Scientist: The target is the DUF1016 N-terminal domain-containing protein from Kribbella.

Target sequence: MTSTPTERPSMPAWYPAFLEAVAAHLVLDREPLLTHWWIGRELLRWQEKPDWTNRCLIHLSTDLTARFPAHKGLSVRNLTYMRAFAEAWPHEAYARGPLAGLPWYHHLTLLQLLDNPTLRLWYARQSIDNNWTRAALTTNITNNLYRQAHLRRPPKRPSTD

Starting minibinder: MRIRREELSESAYRFLQREYELDVRDGFPGDFENFLLNIAYIIRKYFGEEGLDDYIDFARSQQ

Backbone model:
């Protein structure tokens, strides 16, 4: 510990507006996946500011966690994945529709392990249709289930009838 | 660049441990080493090496 307080670097003048914009999504009565999507949209929008620094995200996590200590998902890691989620699915309709049946933690797995949007959607659909756990989703991606399901069909076994 | 556990200052370790505990509360399935690999990967992917350096420097500045 230093003998002086650690000084917080100067934040952009717009930082309080950024914090309030994100905080507003946390107080709405909304489905959690949709809340995460909208926070991601805020992060994408504010990151376009020419004086954005990566400290803006880090300070956001600290300030949100302090204001909403019981709220889940406010770590730097989770906020970064919310940005990734909104970037991967640029229309709110995805979060309201085809992806709504999949919990946030499955979406983190898709974003972590896959870059291809066709593969993300395919595994998302499989997870929903088969009620996969997160562990099962991870295993099926790692084993490249998509490739196995799309391999050339084996020749029909000759009939003995 | 990776975040190496054995190279962390005490203040950086405490900050990253708190971040890890938040993620464990939210369902993160790995241990602290897996967390360090994961957060370094995702920050680098979306914010570059500079973003990761900023994150580590921020962690060091916490008391």
């Amino acid at each position: 510990m230093t003998s002086t307080p650690t000084e917080r670097p100067s934040m952009p003048a717009w930082y309080p507006a950024f914090l309030e914009a994100v905080a507003a999504h946390l107080v709405l009565d909304r489905e959690p996946l949709l809340t995460h999507w909208w926070i991601g949209r805020e992060l994408l929008r504010w990151q376009e500011k020419p004086d954005w620094t990566n400290r803006c995200l880090i300070h956001l996590s600290t300030d949100l966690t302090a204001r909403f200590p019981a709220h889940k998902g406010l770590s730097v890691r989770n906020l970064t994945y919310m940005r990734a989620f909104a970037e991967a699915w640029p229309h709110e309709a995805y979060a309201r529709g085809p992806l709504a049946g999949l919990p946030w933690y499955h979406h983190l797995t898709l974003l972590q392990l896959l870059d291809n949007p066709t593969l993300r959607l395919w595994y998302a659909r499989q997870s929903i249709d088969n009620n996969w756990t997160r562990a099962a989703l991870t295993t099926n991606i790692t084993n490249n289930l998509y490739r196995q399901a799309h391999l050339r069909r084996p020749p029909k076994r000759p009939s003995t009838d | 660049m990776r975040i190496r556990r054995e190279e962390l200052s005490e203040s950086a370790y405490r900050f990253l441990q708190r971040e890890y505990e938040l993620d464990v509360r939210d369902g993160f399935p790995g241990d602290f080493e897996n967390f360090l690999l994961n957060i370094a990967y995702i920050i680098r992917k979306y914010f570059g090496e500079e973003g990761l350096d900023d994150y580590i420097d921020f962690a060091r500045s916490q008391q």

Colleague: All the structures and binding outcomes we discuss are computer predictions, not measurements.

Scientist: Binder Asn38, in helix 2, hydrogen-bonds to and lies against target Arg77. Does N38L raise, lower or preserve binding?

Colleague: It lowers predicted binding sharply, and no reliable bound arrangement emerges. Leucine is similar in size but lacks the amide oxygen, so the lost hydrogen bond is a likely cause.

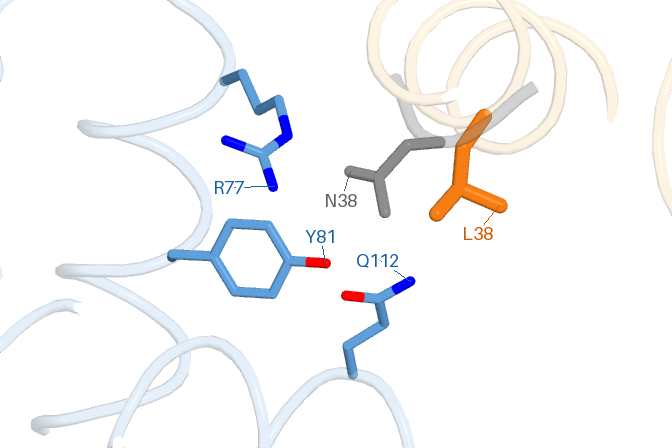
N38L is overlaid on the parent's pose near target Arg77, Tyr81 and Gln112, with the old side chain gray, the new one orange and target residues blue. Dashes in these pictures mark polar contacts in a single prediction; the text counts only contacts that most of the models share.

Scientist: Binder Phe58, in helix 3, rests on target Ile58 and His59. Is the F58N variant a poorer binder than the parent?

Colleague: Yes, it is predicted to be poorer. The asparagine touches target Arg55 and Ile58 but loses His59. A small polar group probably covers this patch less well than a ring.

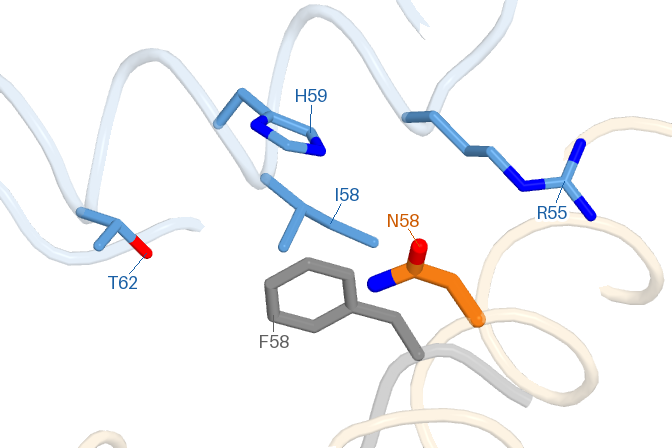
F58N is shown with target Arg55, Ile58, His59 and Thr62.

Scientist: Binder Ile42, in helix 2, sits against target Thr80 and Tyr81. Should I expect I42V to leave binding intact or change it?

Colleague: Expect a change for the better, making this the new parent. Valine keeps both partners, though binder Phe35 loosens from target Arg77 and binder Tyr46 from target Arg83. The shorter side chain may fit more comfortably, but the contacts don't explain the gain.

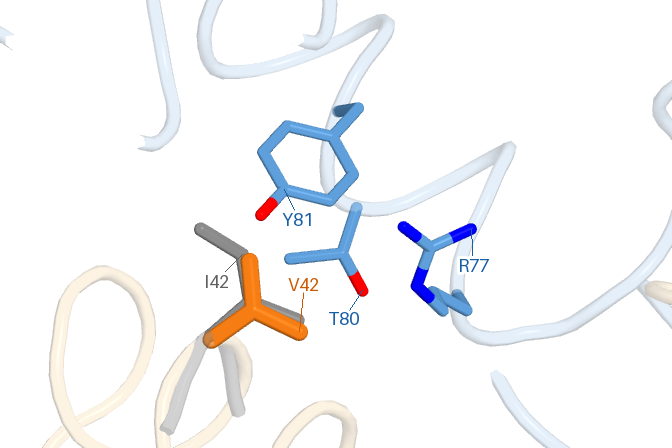
I42V is shown with target Arg77, Thr80 and Tyr81.

Scientist: Binder Tyr41, also in helix 2, only grazes target Gln112. Does Y41R retain, exceed or fall short of the parent's binding?

Colleague: It retains it in the prediction, and the parent stays. Arginine makes no lasting target contact, so this position seems peripheral.

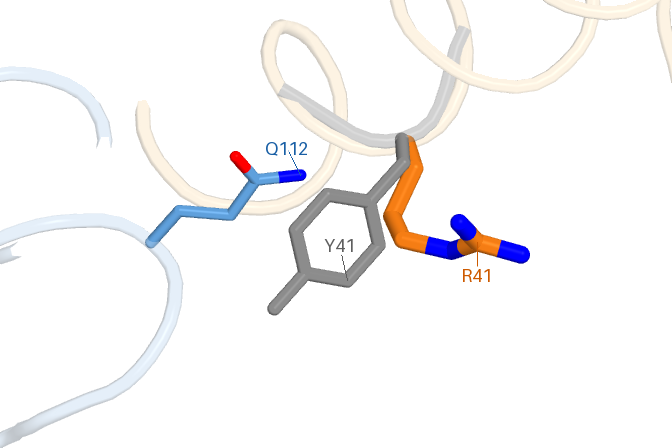
Y41R is shown with target Gln112.

Scientist: Binder Asp26, in helix 1, touches target Lys72 and hydrogen-bonds to target Asn78 and the Gly73 backbone. Its own backbone bonds to target Tyr105. What does D26N do to binding?

Colleague: Predicted binding plummets, with no trustworthy pose. Asparagine removes the charge and swaps an acceptor oxygen for a donor group, which may upset this parent's particular hydrogen-bond network.

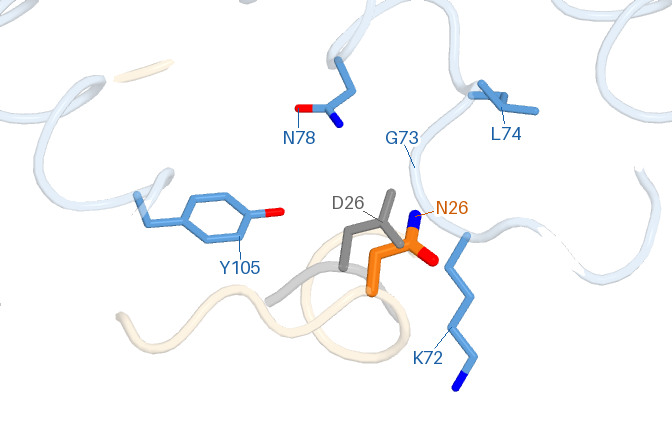
D26N is shown with target Lys72, Gly73, Asn78 and Tyr105.

Scientist: Binder Leu22, in helix 1, contacts target Thr65 and Ser75, while binder Phe58 now lies on target Arg55, Ile58 and His59. Is L22A+F58Y a poorer binder than the parent?

Colleague: Yes, much poorer, as modelled. Ala22 loses steady contact, and Tyr58 keeps only target Ile58 while adding a hydrogen bond to Thr62. Binder Asp23 and Arg25 also lose hydrogen bonds. Removing leucine's bulk may loosen helix 1, but either mutation could be responsible.

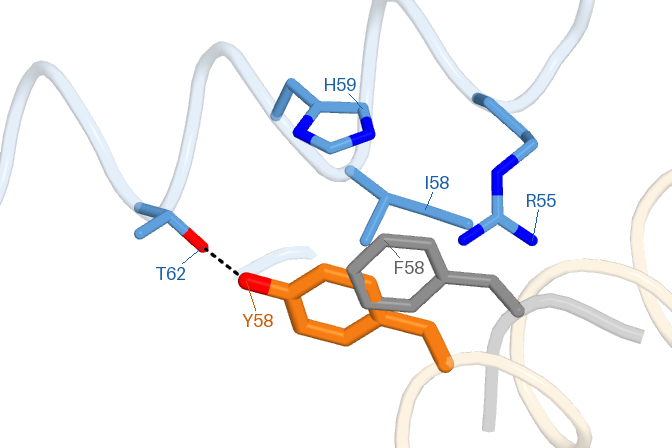
F58Y is shown with target Arg55, Ile58, His59 and Thr62.

Scientist: Binder Ile39, in helix 2, leans on target Arg77. Would I39P leave binding intact or change it?

Colleague: It changes predicted binding greatly for the worse, leaving no dependable pose. Proline lacks the backbone NH a helix needs, so it probably distorts the segment facing that arginine.

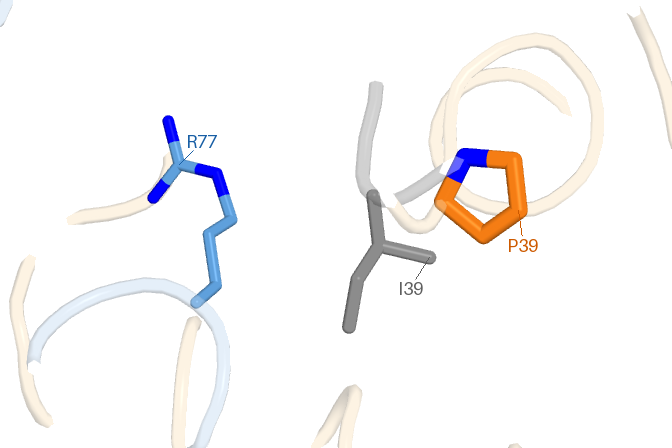
I39P is overlaid on the parent's pose beside target Arg77.

Scientist: Binder Pro29, in a loop, brushes target Arg134. Binder Phe47, in helix 2, contacts target Gln47, Asn54, Leu57, Thr80 and Arg83. Does P29Q+F47M retain, exceed or fall short of the parent's binding?

Colleague: It is predicted to exceed it, and both mutations carry forward. Gln29 still only brushes Arg134, while Met47 contacts target Asn54, Leu57, Ile58 and Thr80. Binder Gly27 gains a backbone hydrogen bond to Arg134, binder Tyr46 reaches target Tyr81, and binder Phe58 reaches target Thr62, though helix 3 lets go of target Asn54. Flexible methionine may suit the nonpolar Leu57 and Ile58 patch, but neither mutation can take the credit alone.

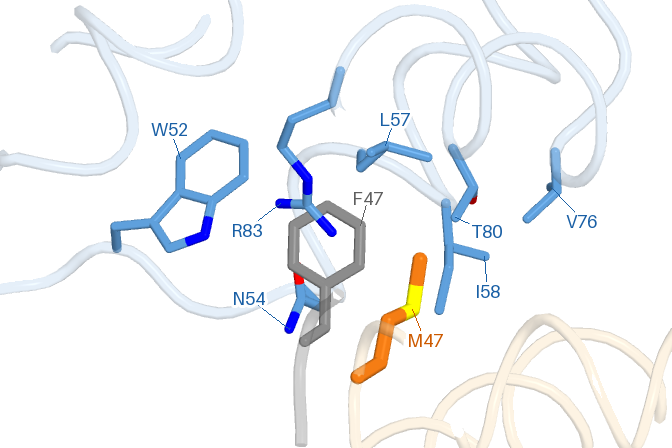
F47M is shown with target Asn54, Leu57, Ile58, Thr80 and Arg83.

Scientist: Binder Tyr46, in helix 2, covers target Thr80, Tyr81 and Ala84, while binder Glu50, in helix 3, has no stable target partner. Does Y46Q+E50K raise, lower or preserve binding?

Colleague: It lowers predicted binding. Gln46 keeps only Thr80, Lys50 finds no partner, and binder Phe58 leaves target Thr62. Losing the ring's broad surface is a plausible cause, though the charge reversal may contribute.

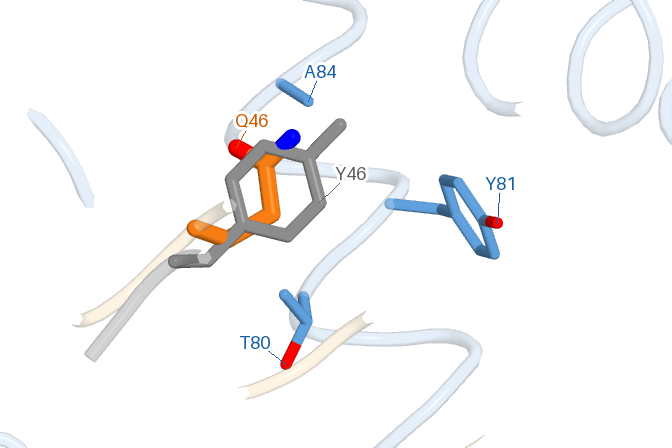
Y46Q is shown with target Thr80, Tyr81 and Ala84.

Scientist: Binder Asp54, in helix 3, lies against target Arg55 and forms a salt bridge with it. Is D54H a poorer binder than the parent?

Colleague: No, it is predicted to be equivalent, so the parent stays. Histidine keeps the contact without the salt bridge, suggesting that the charge pair adds little.

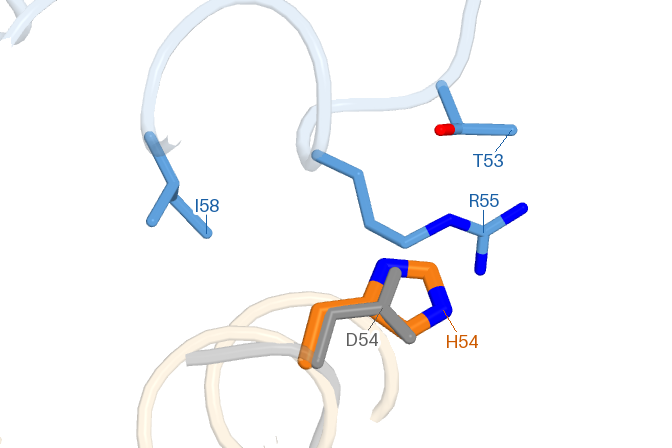
D54H is shown with target Thr53, Arg55 and Ile58.

Scientist: In helix 2, binder Phe35 skims target Arg77 and binder Ile39 rests on it. Should I expect F35L+I39L to leave binding intact?

Colleague: No, expect a large change for the worse. Both leucines touch Arg77 much as their predecessors do, although binder Glu19 loses target Val76. These contacts explain little; the new shapes may disturb the binder's own packing.

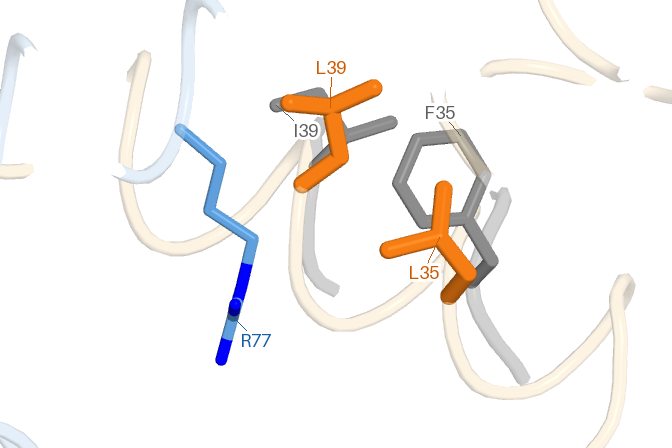
F35L+I39L is shown with target Arg77.

Scientist: Take binder Phe35 alone, with its faint contact to target Arg77. Does F35W retain, exceed or fall short of the parent's binding?

Colleague: It retains predicted binding, without replacing the parent. Tryptophan touches Arg77 just as faintly, so a larger aromatic ring appears to be tolerated.

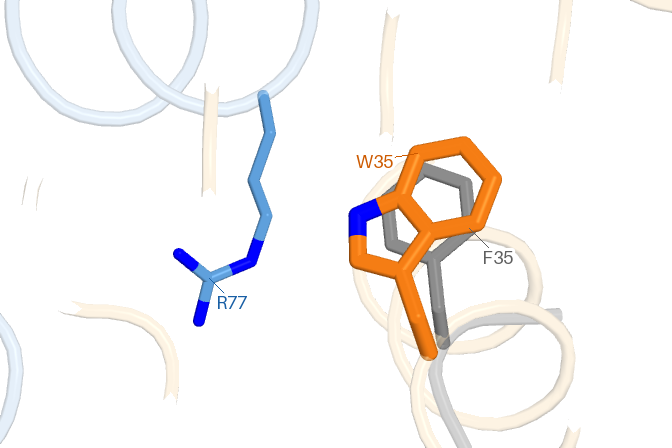
F35W is shown with target Arg77.

Scientist: At that same binder phenylalanine, does F35I raise, lower or preserve binding?

Colleague: It lowers computed binding steeply. Isoleucine still skims target Arg77, but its surroundings shift. Binder Asp23 loses target Arg77 and Asn78, while binder Phe28 gains target Leu108 and binder Val42 gains Arg77. Since tryptophan is tolerated, I infer that a ring here supports the binder's shape.

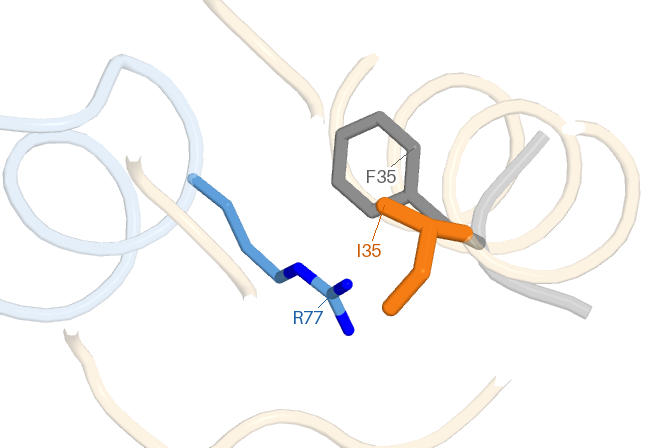
F35I is shown with target Arg77.

Scientist: In the present parent, binder Asp26 touches target Lys72 and hydrogen-bonds to the Gly73 backbone. Is D26N a poorer binder in this background?

Colleague: No, the prediction is about equal, and the parent stays. Asn26 keeps Lys72 but loses the Gly73 bond, and binder Asp23 and Arg25 lose hydrogen bonds too. Unlike in the earlier parent, Asp26 here has no bond to target Asn78, so perhaps less depends on it. The same mutation can fare very differently as its surroundings change.

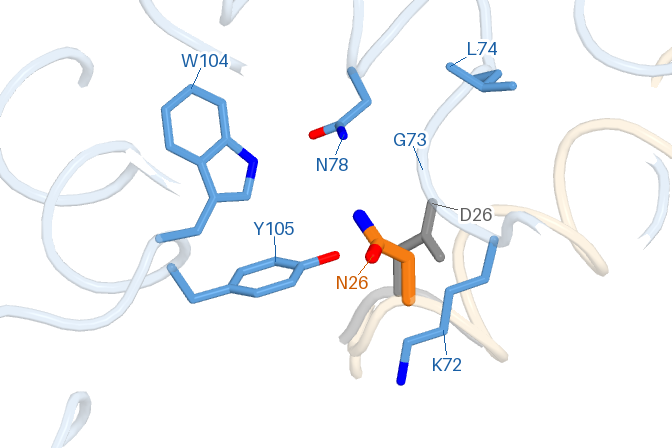
D26N is shown with target Lys72, Gly73, Asn78, Trp104 and Tyr105.

Scientist: Binder Arg25, in helix 1, hydrogen-bonds to the backbone of target Pro69 and His71. Binder Lys45, in helix 2, grazes target Leu111. Would R25K+K45L leave binding intact or change it?

Colleague: It changes predicted binding for the worse. Lys25 merely brushes target Lys72, Leu45 has no steady partner, and binder Asp23 and Asp26 lose hydrogen bonds. Arginine's branched tip may span the target loop better than lysine's. However, D26N has just shed the same bonds without penalty, so the cause is uncertain.

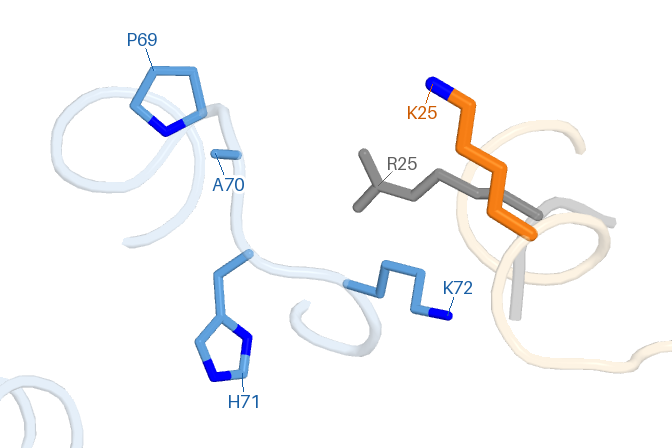
R25K is shown with target Pro69, Ala70, His71 and Lys72.

Scientist: Binder Tyr46 covers target Thr80, Tyr81 and Ala84, and binder Met47 contacts target Asn54, Leu57, Ile58 and Thr80. Does Y46Q+M47Y retain, exceed or fall short of the parent's binding?

Colleague: It falls short in the prediction. Gln46 adds hydrogen bonds to target Arg83 and the Ala84 backbone but loses Tyr81. Tyr47 bonds to target Gln47 and reaches Arg83 but loses Ile58. The added hydrogen bonds may not repay the lost nonpolar packing.

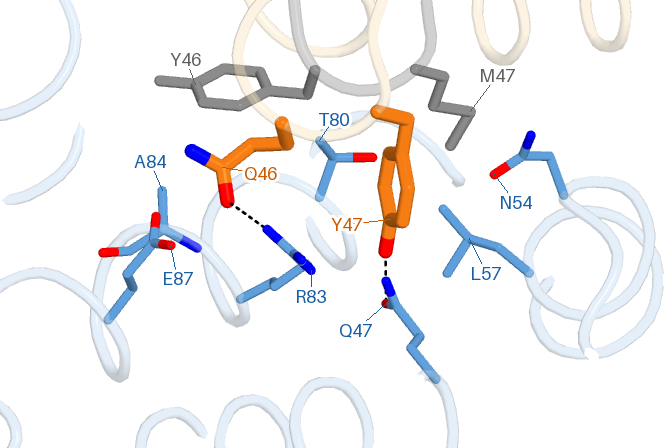
Y46Q+M47Y is shown with target Gln47, Asn54, Leu57, Thr80, Arg83 and Ala84.

Scientist: Binder Ile39 rests on target Arg77, and binder Tyr46 on target Thr80, Tyr81 and Ala84. What does I39T+Y46Q do to binding?

Colleague: It lowers predicted binding substantially. Thr39 hardly reaches Arg77, Gln46 keeps only Thr80, and binder Val42 loses Thr80. Both mutations make the face of helix 2 smaller and more polar, which probably weakens its packing, though their effects can't be separated.

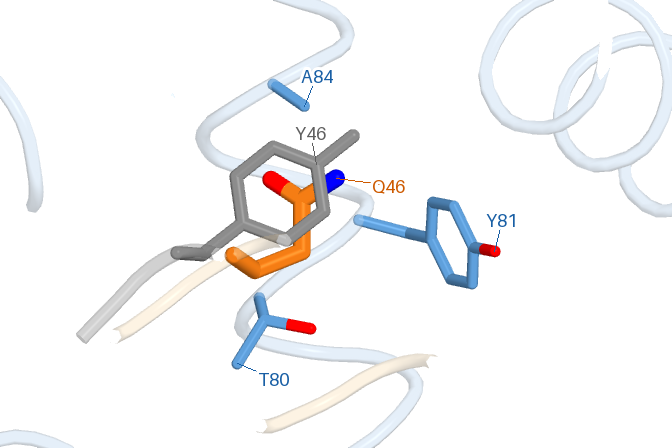
Y46Q is shown with target Thr80, Tyr81 and Ala84.

Scientist: Binder Asn38 still hydrogen-bonds to target Arg77. Is N38W a poorer binder than the parent?

Colleague: Yes, far poorer, as computed. Tryptophan loses that bond and only grazes target Gln112. Binder Phe28 leaves Arg77, though binder Val42 gains it. Together with N38L, this suggests the site needs a compact hydrogen-bond acceptor.

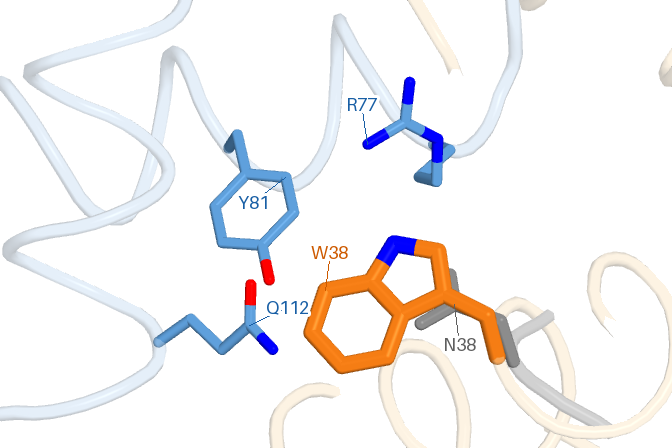
N38W is shown with target Arg77, Tyr81 and Gln112.

Scientist: Binder Lys45 brushes target Leu111, and binder Met47 lies on target Asn54, Leu57, Ile58 and Thr80. Should I expect K45E+M47I to leave binding intact or change it?

Colleague: Expect it to become much worse. Glu45 makes no steady contact, Ile47 keeps only Asn54 and Leu57, and binder Leu22 loses target Ser75. Branched isoleucine may lack methionine's reach, but the charge reversal could also matter.

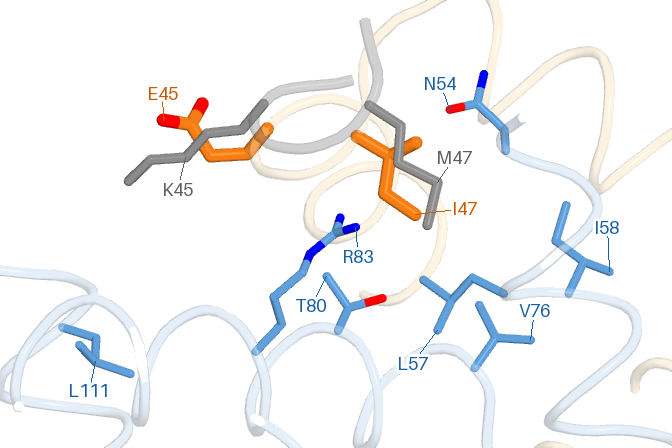
K45E+M47I is shown with target Asn54, Leu57, Ile58, Thr80 and Leu111.

Scientist: Which design comes out best overall?

Colleague: The one carrying P29Q+I42V+F47M. It is predicted to bind far better than the start, with a confidently modelled interface.

Final sequence: MRIRREELSESAYRFLQREYELDVRDGFQGDFENFLLNIAYVIRKYMGEEGLDDYIDFARSQQ

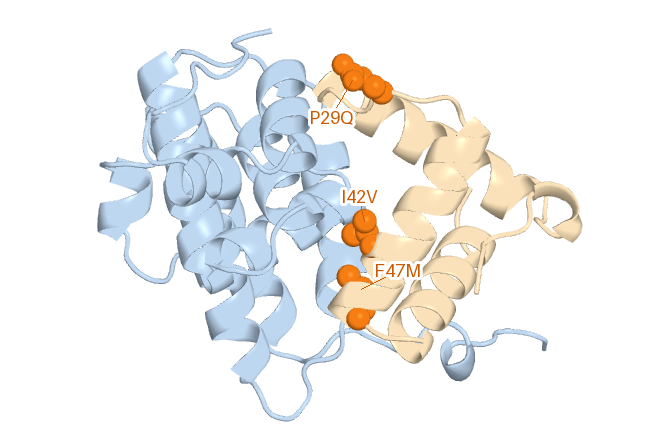
The final complex shows the target in pale blue, the binder in pale orange and the side chains that differ from the start as orange spheres.

Scientist: What does this target want from a binder?

Colleague: The predictions favor surrounding target Arg77 with a compact acceptor, binder Asn38, and nonpolar support from binder Ile39 and Phe28. They also favor an aromatic ring at binder position 35, although it hardly touches the target.

Against target Thr80 and Tyr81, valine is preferred to isoleucine at binder position 42. The best design adds binder Tyr46 there, flexible Met47 at target Leu57 and Ile58, and the Phe58 ring at target Ile58 and His59. Its helix 1 uses Leu22 for packing and Asp23, Arg25 and Asp26 for hydrogen bonds. The case for Leu22, Arg25, Tyr46 and Met47 rests on paired mutations, and Asp26's importance depends on the background.

Binder positions 41 and 54 tolerate the replacements tried. The predictions argue against proline within helix 2, hydrophobic side chains at 38, isoleucine at 35, and trading broad nonpolar contacts for smaller polar groups.